# A minibinder against chorismate mutase, substitution by substitution

The starting design is an 87-residue minibinder that lays its first two helices against a helical stretch of chorismate mutase from an unclassified Variovorax. All structures and binding effects described here are computed predictions, and none has been measured.

Target sequence: MHDVDAELVRLRGEIDAIDEQVGALLAHRFARTDALGAFKALAGEAAVDPRRQLQRKQLLHEMAGRHRLPLDLVVGLFDRIKEEVVRRHRAAGCGDHAPDA

Starting binder sequence: SNLTVAEKKKKFVAVLQRKTERHEAEIEALRAKLAADGSVSPIEAQNIVNRKKNDFSAFLVRQIAAFQKALKKEAAGGGSVEPFLKD

Predicted complex (target, then binder):
């Protein structure tokens, strides 16, 4: 029983370390999408690109297959990340004007 | 310079593209050095490379923001974007 408790503590530490790496990678991703957003603002482009969204959807489907992850989990995660990316791009001056036309 | 705003943007983007090419070459050299060194773990090597990439991305954000401000100031007669158009 005490050996099980020690193993639980050890596994929680490993999960925490993995979570730190996930956080670091997400931060690296935002650094790159921030630069993308700055270029889009310079060019006068909108924050949302419908063609790129379709391409991203296919890439996420393939990624879920490669890593044996539930597709709905992967899509939901990256949809939430995209919401923050779009918010940052709009703050950087990308258009958020008219509805999707 | 007698360039239009559009021409100035194009030259500025070309400057940033050349800096990006140099940065990518520096990243590849860094990857090779870390792989050959063997004194850092693969995870630490990835962290080092990613920090360098983050620094460059932040540089791009700052440069573009500064250029856009300088464009507005130049249009109002208060400055020049010429420093941004040179390598």
């Amino acid at each position: 029983m005490h050996d099980v408790d020690a193993e639980l503590v050890r596994l929680r530490g490993e999960i925490d370390a993995i979570d730190e790496q996930v956080g670091a990678l997400l931060a690296h991703r935002f650094a790159r999408t921030d630069a993308l957003g700055a270029f889009k603002a310079l060019a006068g482009e909108a924050a949302v690109d419908p063609r790129r969204q379709l391409q991203r959807k296919q890439l996420l489907h393939e990624m879920a297959g490669r890593h044996r992850l539930p597709l709905d989990l992967v899509v939901g995660l990256f949809d939430r990340i995209k919401e923050e990316v779009v918010r940052r791009h709009r703050a950087a001056g990308c258009g958020d004007h008219a509805p999707d036309a | 310079s007698n360039l239009t705003v559009a021409e100035k943007k194009k030259k500025f983007v070309a400057v940033l593209q050349r800096k990006t090419e140099r940065h990518e070459a520096e990243i590849e050299a860094l990857r090779a050095k870390l792989a050959a060194d063997g004194s850092v773990s693969p995870i630490e090597a990835q962290n080092i490379v990613n920090r360098k990439k983050n620094d460059f991305s932040a540089f791009l954000v700052r440069q573009i923001a500064a250029f856009q401000k300088a464009l507005k100031k130049e249009a109002a007669g208060g400055g020049s974007v010429e420093p941004f158009l040179k390598d």

From binder helix 1, K9 and F12 meet target L42, and L16 rests against target F39. Along binder helix 2, N50, N54 and S57 cover target H28, A31 and R32, while L60, V61, I64, F67 and Q68 follow the target from D34 to L42. Below, residues belong to the binder unless assigned to the target.

## L16F+L60A+I64P+Q68Y

How does L16F+L60A+I64P+Q68Y compare with the starting design?

It is predicted to diminish binding greatly. The original residues cover target A35, A38, F39 and L42, but the candidate cannot be placed reliably. Proline may disrupt helix 2, although its effect cannot be separated from the others.

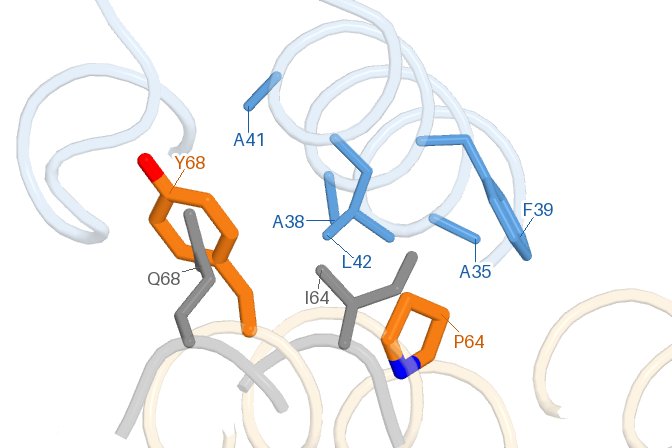
I64P and Q68Y near target A35, A38, F39, A41 and L42, with old side chains gray, new ones orange and target residues blue. Only one of the repeated predictions is pictured each time, with dashes for its possible hydrogen bonds; the text goes by what most predictions agree on, which may be fewer bonds.

## S57D

What does S57D do?

Predicted binding stays about the same, and the starting design is retained. On helix 2, serine touches target A31 and hydrogen-bonds to target R32. Aspartate forms a salt bridge with that arginine and also reaches target A35, which V61 stops touching. These changes may offset one another.

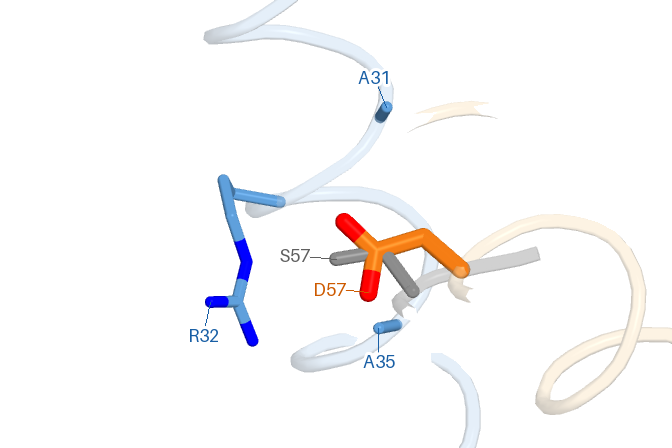
S57D beside target A31, R32 and A35.

## V13W

What follows from V13W?

This substitution is predicted to diminish binding. Valine on helix 1 only grazes target L42, whereas tryptophan lies against target F39, L42 and A43. The added contact does not explain the loss; perhaps the large ring is awkward to accommodate.

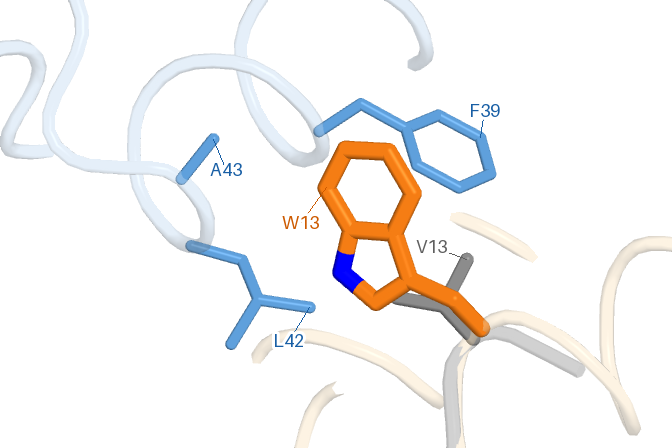
V13W with target F39, L42 and A43.

## L16F

How does L16F fare alone?

It is predicted to diminish binding sharply. Both side chains reach from helix 1 to target F39, which V13 now touches too. The contacts offer no clear cause, though flexible leucine may fit against the target's ring better than a second rigid ring does.

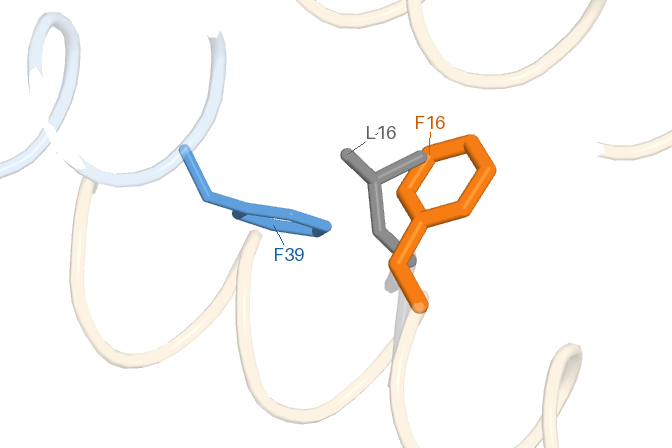
L16F next to target F39.

## K9N+L16F+N54F+Q68D

What happens with K9N+L16F+N54F+Q68D?

Predicted binding is greatly diminished, and no dependable pose emerges. Previously, K9 hydrogen-bonds to the backbone of target L42, Q68 touches that leucine, and N54 hydrogen-bonds to target H28. Disturbing these contacts may matter, but the candidate also carries L16F, which is costly by itself.

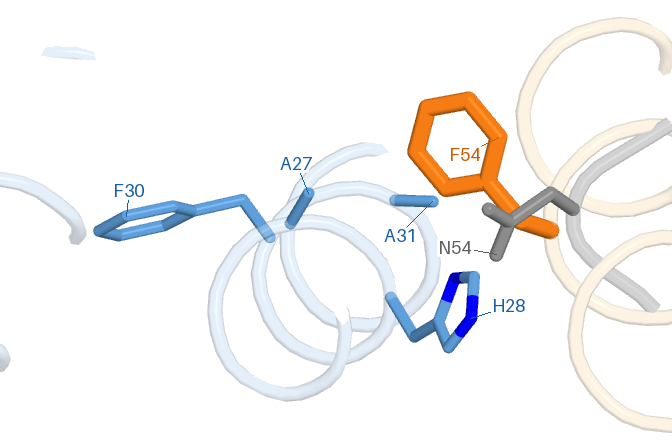
N54F, with the candidate laid onto the earlier design's pose, near target A27, H28, F30 and A31.

## K9Q+L16Y+I43V+K53D

Where does K9Q+L16Y+I43V+K53D leave the design?

The combination is predicted to diminish binding severely, and its placement is uncertain. K9 and L16 originally engage target L42 and F39, while I43 and K53 on helix 2 merely brush target Q21 and R32. Tyrosine may share phenylalanine's difficulty at position 16, but no substitution is isolated here.

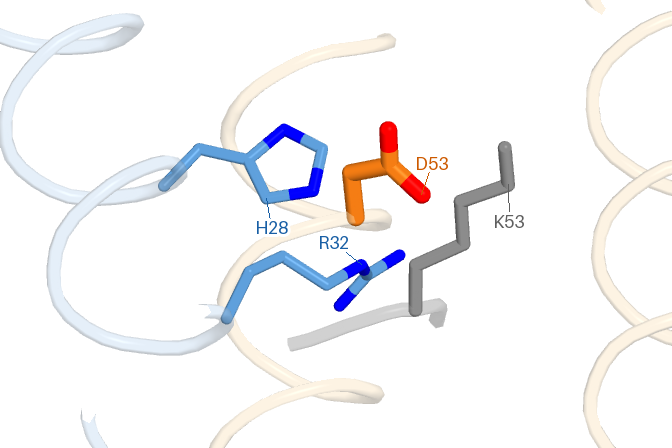
K53D with target H28 and R32.

## N50F

What is the effect of N50F?

It is predicted to boost binding, and this candidate becomes the best design so far. Asparagine on helix 2 contacts target H28; phenylalanine keeps that contact and extends to target A24 and L25. The ring plausibly buries a nonpolar patch that the small amide leaves exposed.

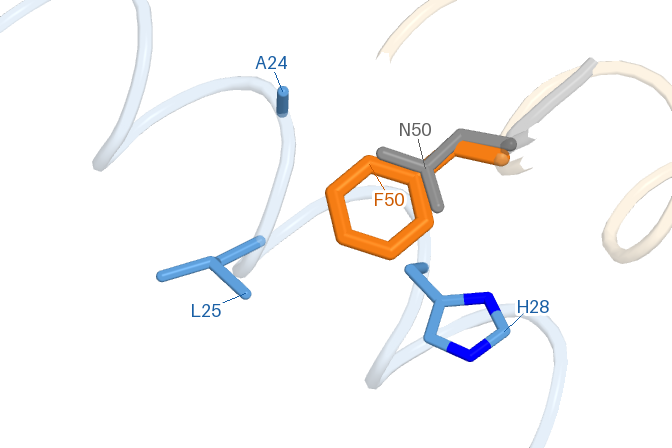
N50F, with the old binder laid onto the new pose, beside target A24, L25 and H28.

## N54W

With F50 in place, what does N54W do?

This substitution is predicted to diminish binding greatly. One helical turn beyond F50, asparagine touches target A31 and hydrogen-bonds to target H28. Tryptophan retains only the alanine contact, suggesting that the hydrogen bond, the compact size or both matter.

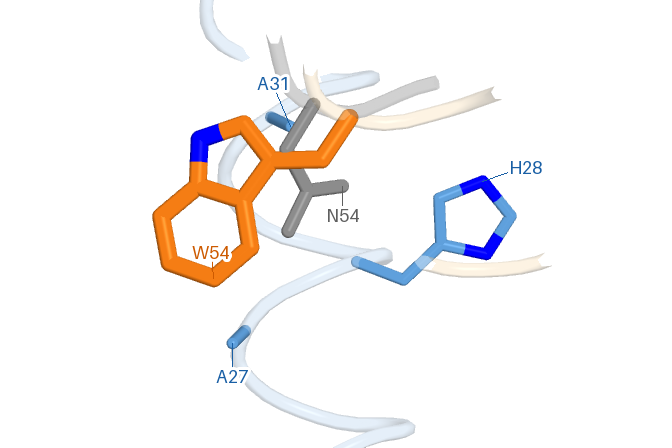
N54W near target A27, H28 and A31.

## S57I

How does the design respond to S57I?

Predicted binding diminishes steeply, leaving no trustworthy pose. Serine sits against target A31 and hydrogen-bonds to target R32, a bond that isoleucine's side chain cannot make. Since aspartate is tolerated, the site appears to favor a small polar partner for the arginine.

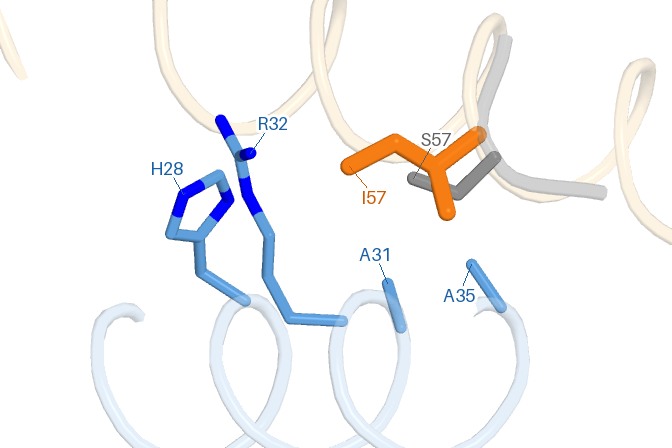
S57I among target H28, A31, R32 and A35.

## F12V+F50L+L60M+F67R

What comes of F12V+F50L+L60M+F67R?

Together they are predicted to diminish binding heavily. Beforehand, F12 and F67 lean on target L42, F50 covers target A24, L25 and H28, and L60 makes only glancing contact. The new contacts cannot be assigned reliably. Losing aromatic surface at both ends of the interface is a plausible cause.

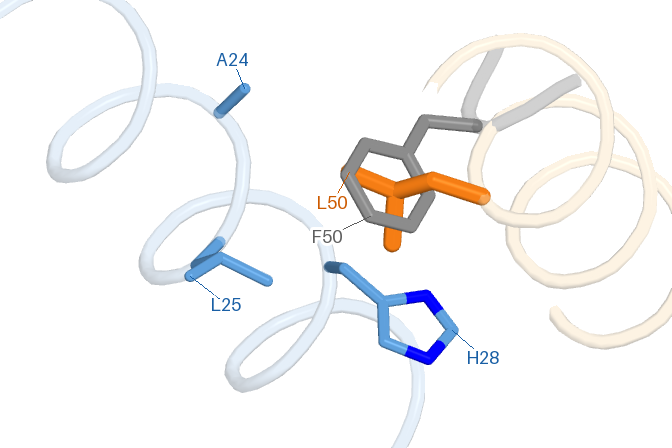
F50L with target A24, L25 and H28.

## K53Q

How does K53Q compare with the best design so far?

It is predicted to boost binding and is carried forward with N50F. Lysine and glutamine both lie against target H28 from helix 2, so the contacts leave the gain unexplained. One possibility is that a neutral amide sits more comfortably than a positive charge near target R32.

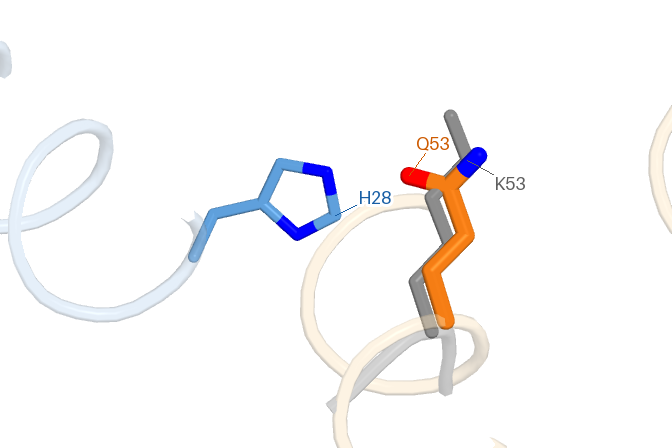
K53Q beside target H28.

## Q53Y+N54F+S57E+F67I

What does Q53Y+N54F+S57E+F67I do on helix 2?

The set is predicted to diminish binding greatly. Y53 still touches target H28, E57 makes a salt bridge and a backbone hydrogen bond with target R32, and V13 gains contact with target F39. However, F54 lacks the hydrogen bond to target H28, and I67 scarcely reaches target L42. F50 also loses target H28, and I43 loses target Q21. The losses apparently outweigh the gains.

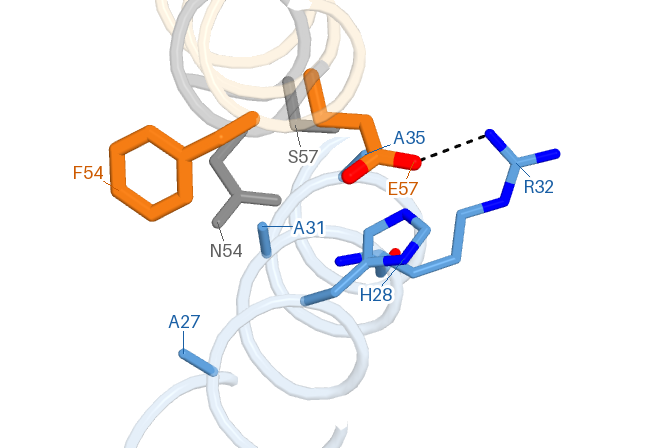
S57E and N54F with target A27, H28, A31, R32 and A35.

## F12D+L16F+L60R+I64R

How does F12D+L16F+L60R+I64R fare?

Predicted binding is severely diminished, with no credible placement on the target. F12, L16 and I64 normally cover target A38, F39 and L42, with L60 at the fringe. Burying charges against this nonpolar patch is probably unfavorable, although L16F again confounds the comparison.

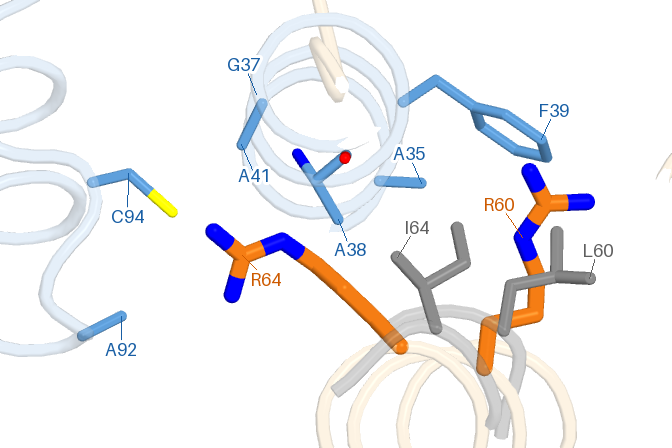
I64R and L60R, with the candidate laid onto the earlier design's pose, near target A35, G37, A38, F39, A41, A92 and C94.

## N47L

What happens with N47L?

Predicted binding is essentially unchanged, so N47 stays. Either side chain only skims target A24 from helix 2, presumably too lightly for added hydrophobicity to help.

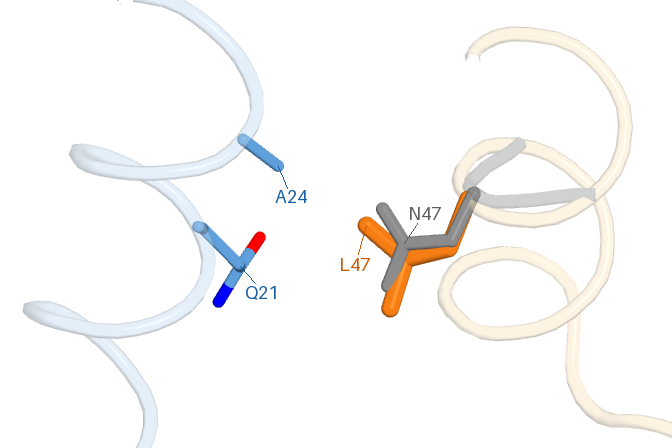
N47L near target Q21 and A24.

## G78L

What is the effect of G78L?

It leaves predicted binding about level, and the candidate is set aside. Neither glycine nor leucine makes lasting contact with the target from this loop position.

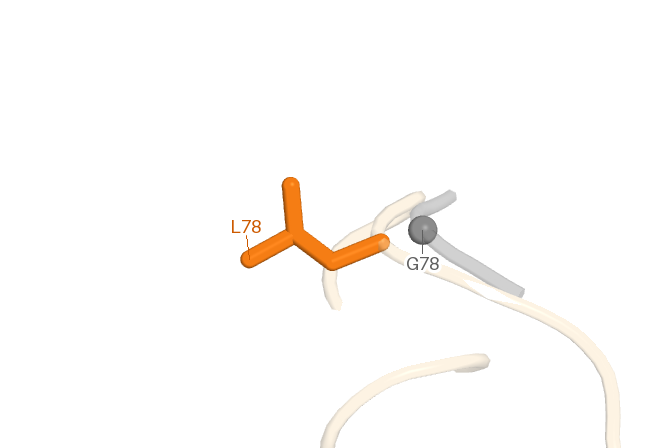
G78L, with no target residue close enough to be drawn.

## V61I

What follows from V61I?

It is predicted to diminish binding sharply. Both residues touch target D34 and A35 from helix 2, so the contacts reveal no cause. Isoleucine adds just a methylene group, which suggests little spare room here.

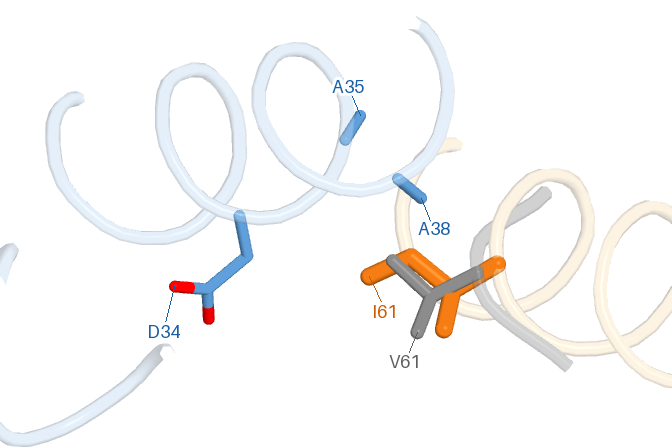
V61I with target D34, A35 and A38.

## S57D+Q68L+G78L+L85F

Where does S57D+Q68L+G78L+L85F leave the design?

The combination is predicted to boost binding, and all four substitutions are kept. D57 trades serine's hydrogen bond to target R32 for a salt bridge and lies against target A31, R32 and A35. L68 gives up glutamine's hydrogen bond to the backbone of target A41 for nonpolar contact with target A41 and L42. Position 78 in the loop and position 85 in helix 3 have no persistent target contact before or after.

S57D and G78L each change little alone, making Q68L a plausible contributor, but neither it nor L85F is isolated, and the substitutions may act together.

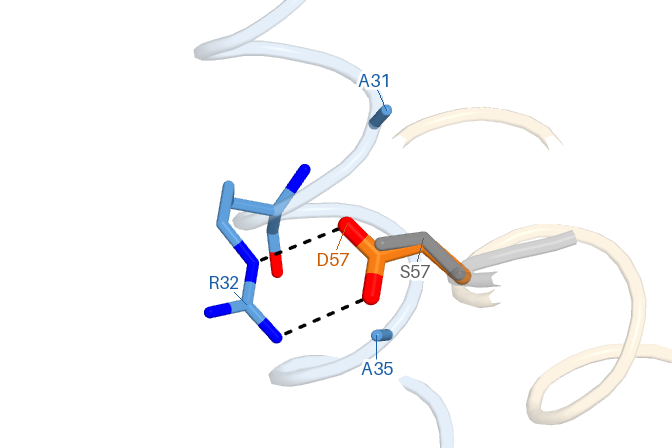
S57D in this candidate, beside target A31, R32 and A35.

## What this target wants from a binder

The best design overall carries N50F+K53Q+S57D+Q68L+G78L+L85F. It has a confidently modelled interface and is predicted to bind far better than the starting design.

Final binder sequence: SNLTVAEKKKKFVAVLQRKTERHEAEIEALRAKLAADGSVSPIEAQNIVFRKQNDFDAFLVRQIAAFLKALKKEAAGLGSVEPFFKD

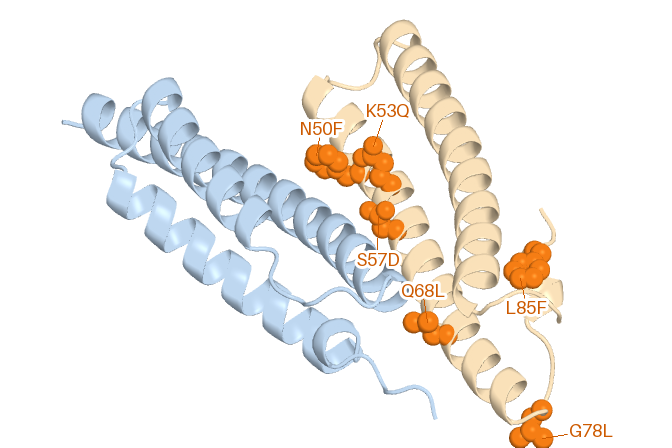
The whole final complex, with the target pale blue, the binder pale orange and side chains that differ from the start as orange spheres.

The predictions favor nonpolar contact at both ends of the interface, with polar residues between. At one end, aromatic F50 covers target A24, L25 and H28, while I43 meets target Q21. At the other, hydrophobic F12, L16, I64, F67 and L68 surround target A38, F39, A41 and L42, and K9 hydrogen-bonds to the target backbone. Most of this second group is varied only in combinations, so its individual requirements are less certain.

In the middle, the predictions favor neutral glutamine at 53, asparagine at 54 to hydrogen-bond with target H28, and serine or aspartate at 57 facing target R32.

They disfavor the added bulk of V13W, L16F and V61I, and hydrophobic replacements at 54 or 57. More tentatively, they argue against proline within helix 2 and charges facing the nonpolar patch around target F39.